# Fitting a minibinder to a DUF982 domain

The surface this binder covers is a patch of helices and adjoining loops, where tryptophan, leucine, methionine and alanine lie among positively charged and polar side chains. It belongs to a DUF982 domain-containing protein from Phyllobacteriaceae, and an 81-residue minibinder meets it with its first and third helices.

Target sequence: MTATNVQFPEPVVLRTGDRVLEIRDAMQAAQTLAEAWPATRGKWYHAANRACRSAVRGETSPQLARNMFVQAVDESRLGA

Starting binder: DEEEEEEEREERDRRALAFLRRLDEILDRADEGSPEEIIALYRAMKKRDNPFLKGLFKDMLRHAIETNPNFSGLRDEFDFN

Predicted starting complex, target first:
């Protein structure tokens, strides 16, 4: 069980205040969703959380998880 | 180890995203959108027999049902088996 199959094909860059974060894999994305997300949580947040956690378990592709995470980032206006 | 499995996974993922984007479009039109469109989309999604897509679809819809009274009646449609 390796972390390489959870790597995003490209990082997702997000901005939290003055900081810029590069999210490079589904595990990091799941942690960010859990620990660093705004209190406002929409429909894409919940789907992205499931997709990223499933990718960590090898149950779905990191490409789908990345796409879902990007939607949640856009929904919360965290995109850089 | 099969290339066919990878191609099938990629196609399945592309279709899953298309279903979810369509759902998002319908939900964004909540004051003009209709529950019938969501029911039709859900039925089309079920024909794909993709339990992961079903979970993602329900996650997005559950949030909309809990926050938008126009869709509260759909709860029974998506809790049946």
């Amino acid at each position: 069980m390796t972390a390489t199959n959870v790597q995003f094909p490209e990082p997702v860059v997000l901005r939290t205040g003055d900081r810029v974060l590069e999210i490079r894999d589904a595990m990091q994305a799941a942690q960010t969703l859990a620990e660093a997300w705004p209190a406002t949580r929409g429909k894409w947040y919940h789907a992205a959380n499931r997709a990223c956690r499933s990718a960590v378990r090898g149950e779905t592709s990191p490409q789908l998880a990345r796409n879902m995470f990007v939607q949640a980032v856009d929904e919360s206006r965290l995109g850089a | 180890d099969e290339e066919e499995e990878e191609e099938e996974r990629e196609e399945r993922d592309r279709r899953a995203l298309a279903f979810l984007r369509r759902l998002d479009e319908i939900l964004d039109r909540a004051d003009e959108g209709s529950p019938e469109e969501i029911i039709a989309l859900y039925r089309a999604m079920k024909k794909r027999d993709n339990p992961f897509l079903k979970g993602l679809f329900k996650d997005m819809l559950r949030h909309a049902i809990e926050t938008n009274p126009n869709f509260s009646g759909l709860r029974d449609e998506f809790d049946f088996n």

All structures and binding outcomes here are predictions, and none has been tested by experiment. Each trial makes substitutions in the binder and is compared with the best design so far.

## Trial 1: Phe52→Arg and Gly55→Asn

In the binder's third helix, Phe52 lies against target Arg50, Ala51, Ser54, Thr60 and Leu64, while Gly55 grazes Arg50. Is the variant predicted to bind more tightly than the starting design?

No, just as tightly, so the starting design stays. Arg52 trades the ring's contacts for a hydrogen bond to the backbone of target Glu59, and Asn55 rests on target Arg50. The gains and losses may cancel.

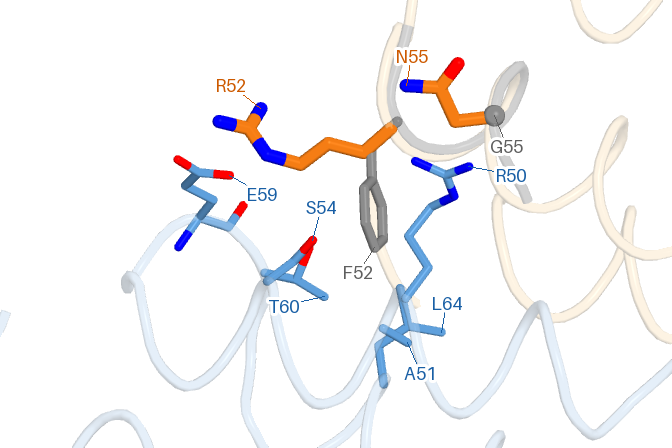
Phe52→Arg and Gly55→Asn near target Arg50, Glu59 and Leu64, with old side chains gray, new ones orange and target residues blue. Each close-up shows one of several predicted models, with close polar atoms joined by dashes; the text goes by what most predictions agree on, which may be fewer bonds.

## Trial 2: Asp24→Tyr and Leu27→Pro

In the first helix, Asp24 forms a salt bridge with target Lys43 and a hydrogen bond with target Trp44. Leu27 also touches Lys43. Do these substitutions damage the predicted interface?

Yes, binding likely suffers badly, and no reliable complex emerges. Proline tends to break helices, and tyrosine puts bulk where a small charged group sat. Either could be responsible.

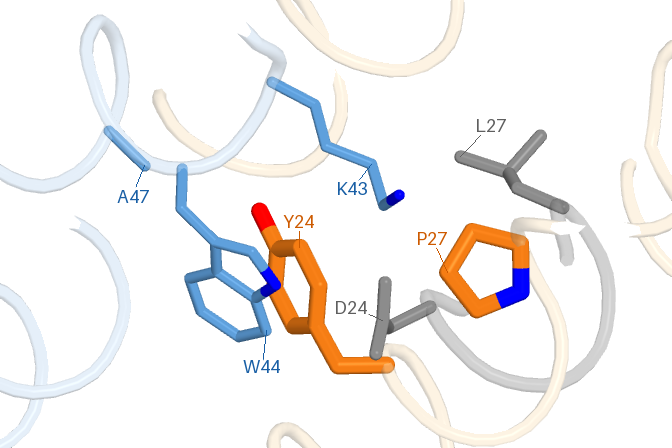
Asp24→Tyr and Leu27→Pro, laid onto the earlier pose beside target Lys43 and Trp44.

## Trial 3: Arg9→Phe and Leu27→Lys

Arg9 only brushes target Ser61, and Leu27 leans on target Lys43. Would this pair be a step backward in the model?

Yes, predicted binding worsens sharply, with no trustworthy placement for the binder. Lys27 may repel the target's lysine, though the effect of Phe9 cannot be separated out.

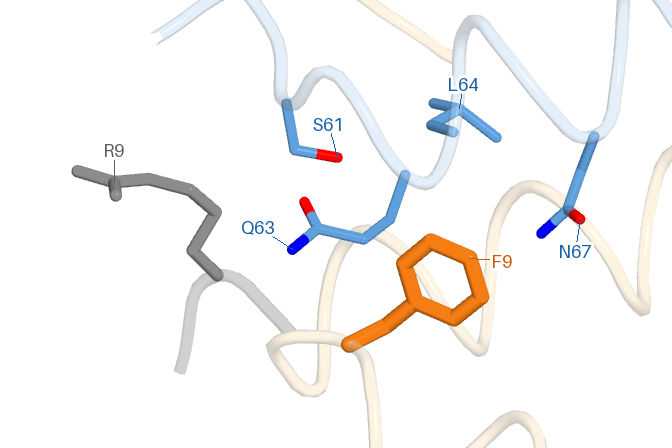
Arg9→Phe, laid onto the earlier pose near target Ser61 and Gln63.

## Trial 4: Asp13→Phe, Asp24→Tyr and Met60→Tyr

Asp13 hydrogen-bonds to target Ser61 and touches target Leu64. Asp24 engages target Lys43 and Trp44, as does Met60, which also reaches Ala47. Is the variant expected to bind less well than the best design so far?

Yes, much less well, and its position is uncertain. The new rings may crowd the interface while removing the aspartates' polar bonds.

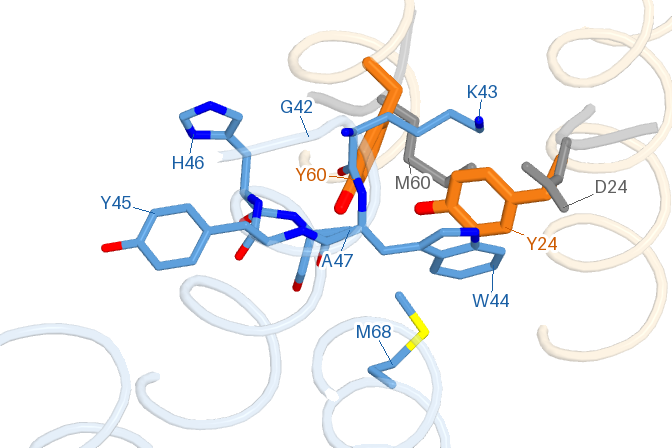
Met60→Tyr and Asp24→Tyr, laid onto the earlier pose around target Lys43, Trp44 and Ala47.

## Trial 5: Asp13→Lys and Gly55→Tyr

Asp13 sits by target Ser61 and Leu64, and Gly55 hardly reaches target Arg50. Does the model have this variant binding more tightly?

No, far less tightly, without a dependable binding arrangement. The charge reversal could cost the bond to Ser61, or tyrosine could be too large beside Arg50.

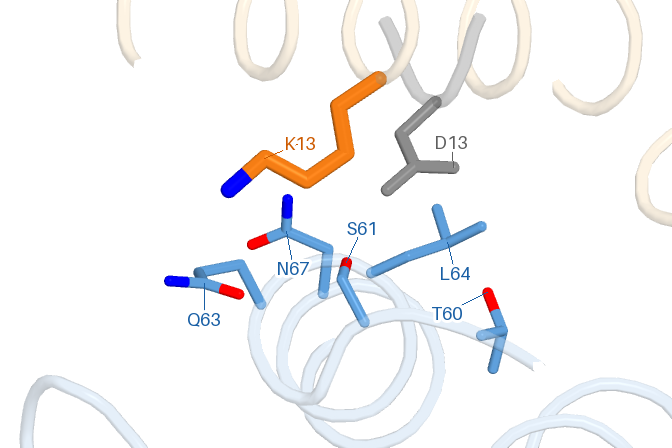
Asp13→Lys near target Ser61 and Leu64.

## Trial 6: Asp28→Glu and Met60→Asn

Asp28 makes a salt bridge with target Lys43, and Met60 nestles against target Lys43, Trp44 and Ala47. Is the interface predicted to suffer?

Yes, severely, and the model cannot settle on a complex. Glutamate keeps the charge, so suspicion falls more on the short, polar asparagine, although neither substitution is tried alone.

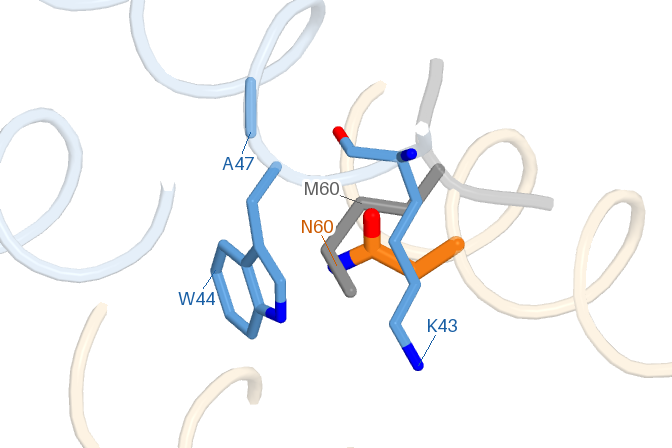
Met60→Asn facing target Lys43, Trp44 and Ala47.

## Trial 7: Arg21→Gln

The binder's Arg21 makes only glancing contact with target Trp44 and Gln71. Would glutamine be a step backward for predicted binding?

No, more like standing still, and arginine stays. Gln21 settles against Trp44 without a clear gain, suggesting that this position does not depend on a positive charge.

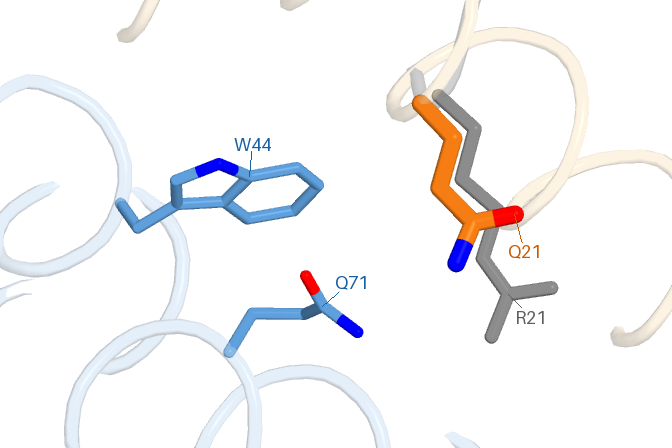
Arg21→Gln beside target Trp44 and Gln71.

## Trial 8: Met60→Asp

Met60 fills the space by target Lys43, Trp44 and Ala47. Would the aspartate variant be expected to bind less well?

Yes, far less well, with no credible docking position. This lone substitution shows that the site matters. Despite the nearby lysine, a short, charged group probably cannot replace methionine's flexible, nonpolar packing and is costly to bury.

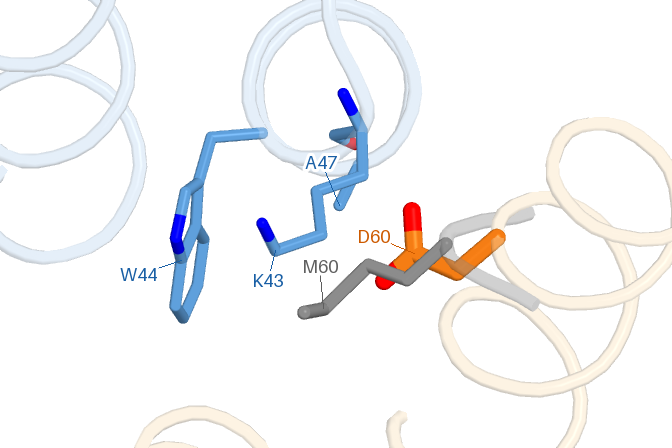
Met60→Asp, laid onto the earlier pose by target Lys43, Trp44 and Ala47.

## Trial 9: Gly55→Leu

Gly55 has no side chain and scarcely meets target Arg50. Is the leucine variant predicted to bind more tightly?

Yes, much more tightly, and it becomes the best design so far. Leu55 lies against Arg50, while binder Asp59 gains contact with target Ala47 and binder Leu56 loses target Ala51. A medium-sized side chain probably covers the arginine's hydrocarbon stem, and replacing glycine may also steady the helix.

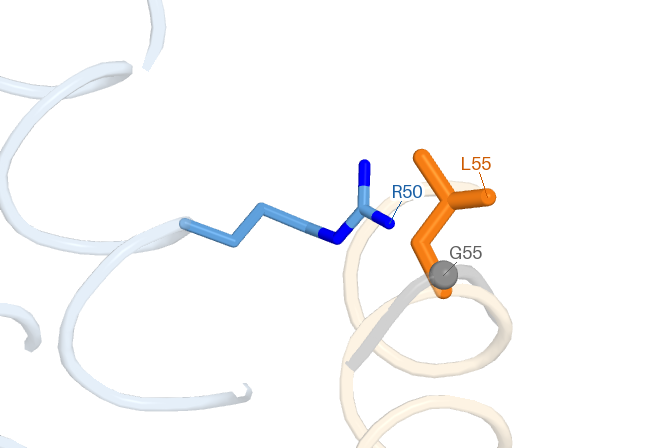
Gly55→Leu beside target Arg50.

## Trial 10: Leu20→Asp and Leu55→Gln

Leu20 rests on target Trp44 and Met68, and Leu55 on target Arg50. Do these substitutions harm the modelled interface?

Yes, binding likely suffers greatly, and the binder finds no convincing position. Pressing a charge against tryptophan and methionine is the likelier cause, but Gln55 may contribute.

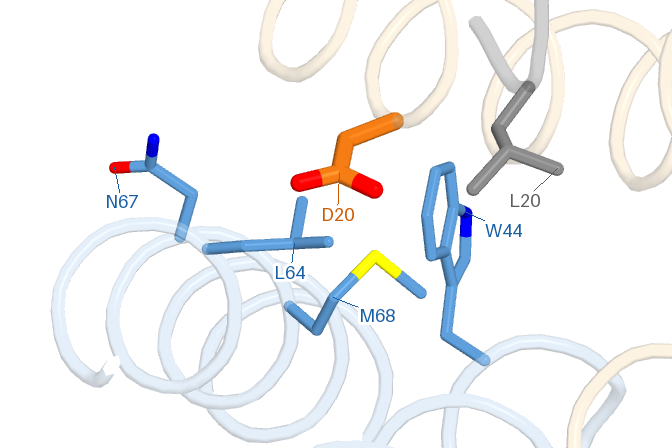
Leu20→Asp, laid onto the earlier pose near target Trp44 and Met68.

## Trial 11: Leu17→Phe, Leu20→Tyr and Leu27→Met

Leu17 touches target Asn67, Leu20 touches target Trp44 and Met68, and Leu27 touches target Lys43. Would this set be a predicted step backward?

Yes, a large one. Phe17 spreads across target Trp44, Leu64, Asn67, Met68 and Gln71, and Tyr20 hydrogen-bonds to the backbone of target Lys43. However, Met27 makes no lasting contact, binder Leu56 loses target Met68, and binder Asp59 loses target His46 and Ala47. The added bulk may lever the third helix away.

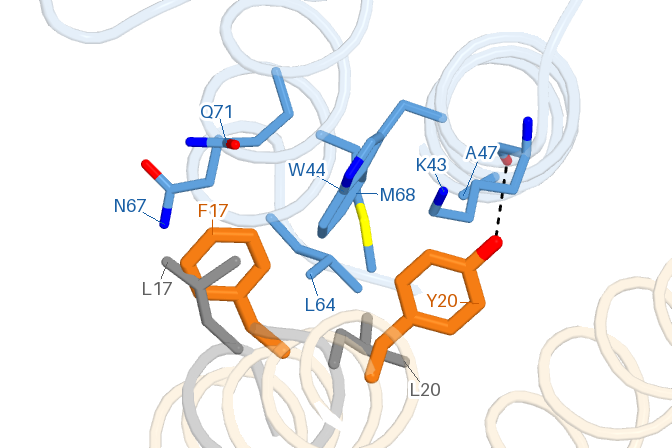
Leu17→Phe and Leu20→Tyr among target Lys43, Trp44, Asn67 and Met68.

## Trial 12: Arg9→Leu, Asp13→Ala and Leu55→Asp

Arg9 skims target Ser61, Asp13 hydrogen-bonds to it, and Leu55 covers target Arg50. Is this variant expected to bind less well?

No, about as well, and it is not kept. Leu9 and Ala13 meet target Gln63, and the backbone of Ala13 hydrogen-bonds to target Asn67, perhaps offsetting the lost Ser61 bond. Asp55 still lies against Arg50, where its opposite charge may suit.

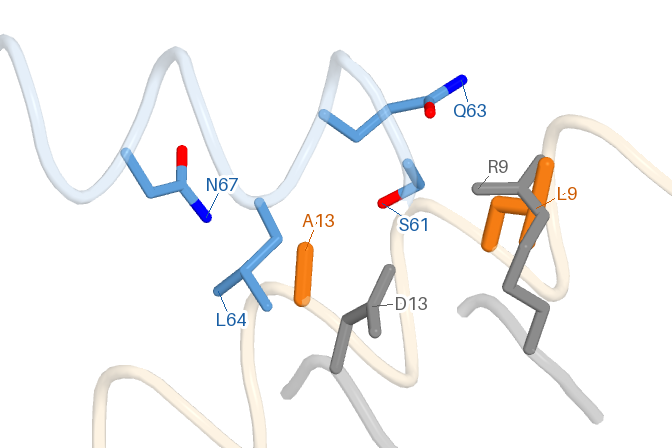
Asp13→Ala and Arg9→Leu near target Ser61, Gln63 and Asn67.

## Trial 13: Leu17→Phe, Asp24→Ser and His63→Trp

Leu17 meets target Asn67, Asp24 bonds to target Lys43 and Trp44, and His63 lies on target Gly42 and Lys43. Does the variant bind more tightly in the prediction?

Yes, more tightly, and all three substitutions carry forward. Phe17 spans target Trp44, Asn67, Met68 and Gln71. Ser24 replaces the salt bridge with hydrogen bonding to Lys43, and Trp63 adds a hydrogen bond to the backbone of target Arg41. The credit cannot be divided, but Phe17 is evidently acceptable in this setting, with Leu20 retained.

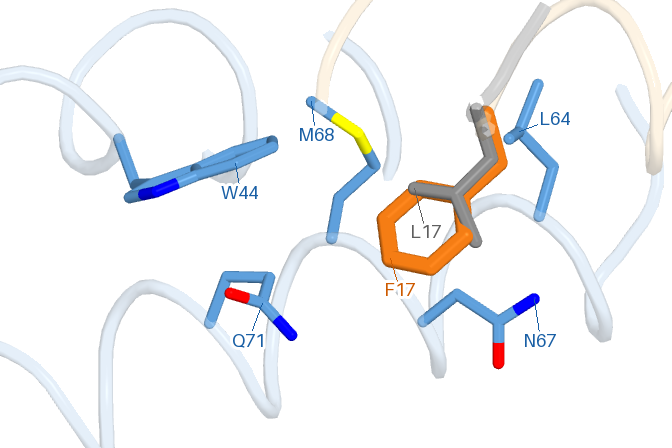
Leu17→Phe against target Trp44, Asn67, Met68 and Gln71.

## Trial 14: Phe17→Pro and Phe52→Leu

Phe17 covers the patch around target Trp44 and Met68, while Phe52 stretches from target Arg50 to Leu64. Does replacing both damage the computed interface?

Yes, binding likely suffers. Pro17 touches target Leu64, Asn67 and Met68 but misses Trp44 and Gln71, and Leu52 keeps only target Arg50 and Thr60. Thinner packing may explain the decline, as may a proline within the helix.

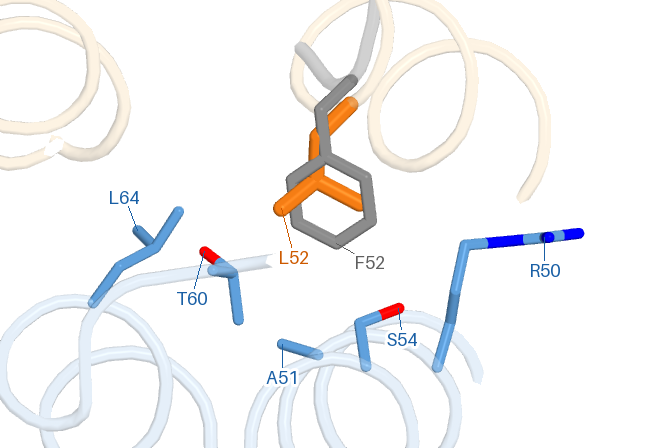
Phe52→Leu near target Arg50, Thr60 and Leu64.

## Trial 15: Glu10→Tyr and Met60→Tyr

Glu10 has no stable contact with the target, and Met60 now touches target Lys43 and Trp44. Would the tyrosines set predicted binding back?

Yes, a long way. Tyr10 reaches target Ser61 and Gln63, and Tyr60 hydrogen-bonds to Trp44. Yet binder Ser24 loses a hydrogen bond to Lys43, and binder Asp59 loses target His46 and Ala47. A rigid ring at position 60 may displace its neighbors, though Tyr10 could share the blame.

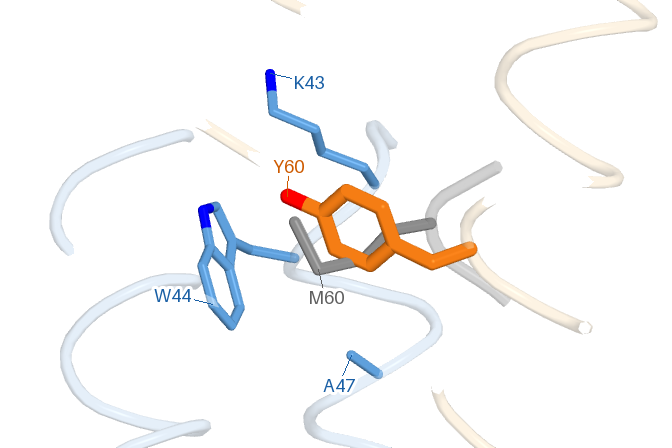
Met60→Tyr against target Lys43, Trp44 and Ala47.

## Trial 16: Leu55→Trp

Leu55 sits against target Arg50. Would the tryptophan variant be predicted to bind less well?

Yes, less well. Trp55 touches the same arginine and finds no new partner. The contacts do not explain the drop, though the larger ring may fit awkwardly.

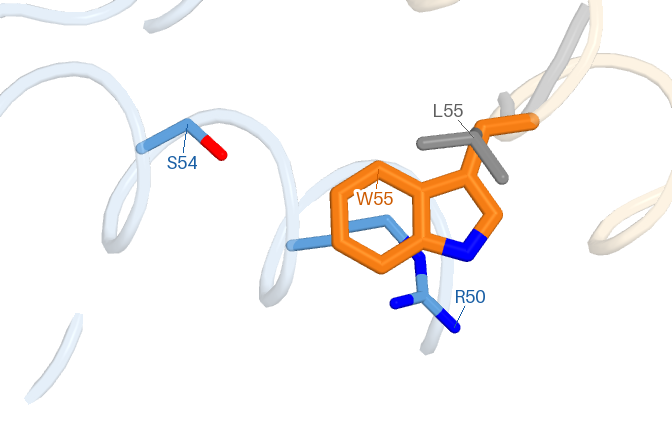
Leu55→Trp beside target Arg50 and Ser54.

## Trial 17: Leu27→Val

Leu27 rests against target Lys43. Is the valine variant expected to bind more tightly?

No, just as tightly, so leucine stays. The shorter Val27 hardly reaches the lysine, which suggests that this packing contributes little.

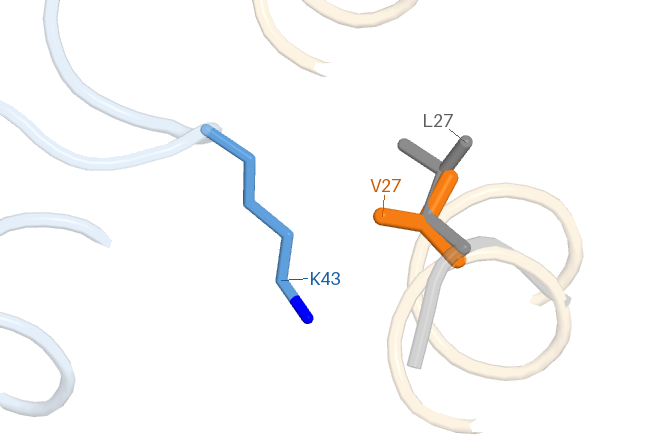
Leu27→Val near target Lys43.

## Trial 18: Asp1→Ser and Asp13→Glu

Asp1, at the binder's tip, has no persistent target contact. Asp13 hydrogen-bonds to target Ser61 and touches target Leu64. Do these substitutions damage the predicted interface?

No, they likely benefit binding, and both are kept. Ser1 stays clear of the target and Glu13 has the same partners as before, so the contacts leave the gain unexplained. Glutamate's longer reach or greater preference for helices may help, but its effect is not isolated.

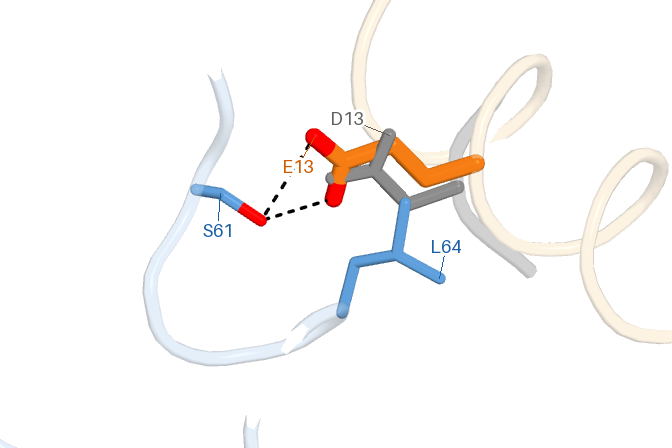
Asp13→Glu beside target Ser61 and Leu64.

## Trial 19: Leu20→Glu and Arg21→Lys

Leu20 lies on target Trp44 and Met68, and Arg21 now also rests on Trp44. Would this pair be a step backward in the model?

Yes, predicted binding worsens greatly, leaving no reliable complex. Since position 21 tolerates glutamine and lysine is a mild change, the acid at position 20 is the likelier cause, echoing trial 10.

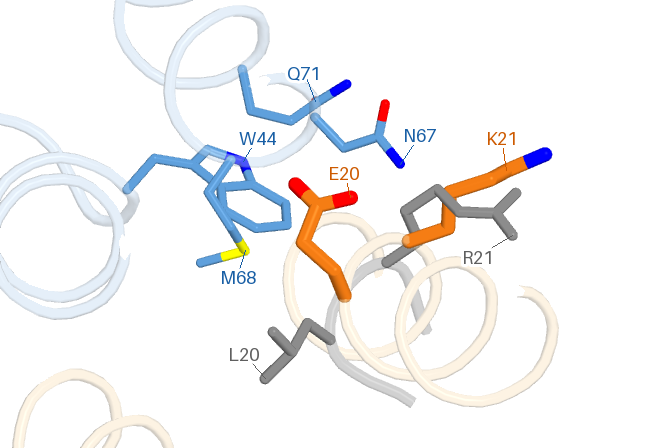
Leu20→Glu and Arg21→Lys, laid onto the earlier pose near target Trp44 and Met68.

## The resulting design

The best design overall comes from trial 18 and carries Asp1→Ser, Asp13→Glu, Leu17→Phe, Asp24→Ser, Gly55→Leu and His63→Trp. Its interface is modelled with confidence, and it is predicted to bind far better than the starting design.

Final binder: SEEEEEEEREERERRAFAFLRRLSEILDRADEGSPEEIIALYRAMKKRDNPFLKLLFKDMLRWAIETNPNFSGLRDEFDFN

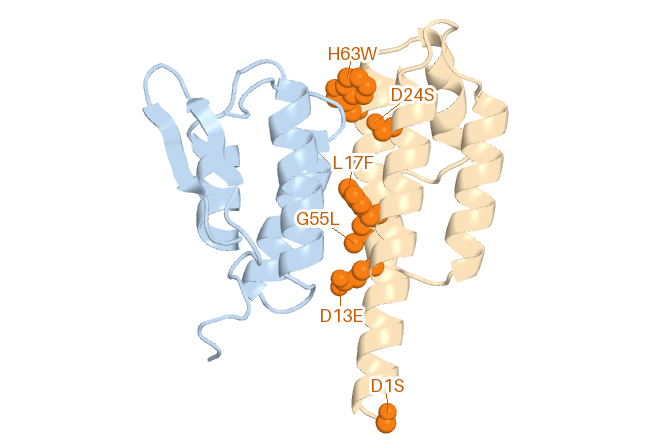
The whole final complex, with the target pale blue, the binder pale orange and side chains that differ from the start as orange spheres.

## What this target wants from a binder

The predictions favor a nonpolar center, with binder Leu20 and Met60 against target Trp44 and Phe17 extending toward target Met68 and Gln71. Binder Phe52 and Leu56 continue the packing around target Arg50. At position 55, leucine in place of glycine gives the clearest predicted gain, while tryptophan does less well than leucine.

Around that center, the favored design makes polar bonds. Binder Glu13 meets target Ser61, the small Ser24 meets target Lys43 and Trp44, and Trp63 reaches the backbone of target Arg41. Binder Asp28 and Asp59 pair with target Lys43 and Arg50, respectively. Positions 21 and 27 tolerate modest changes.

The predictions argue against aspartate at position 60. On the weaker evidence of combined substitutions, they also disfavor acids at 20, asparagine at 60, tyrosine at 20, 24 or 60, lysine at 13 or 27, and proline within the first helix. Extra contacts from a large side chain are worth having only if its neighbors can keep theirs.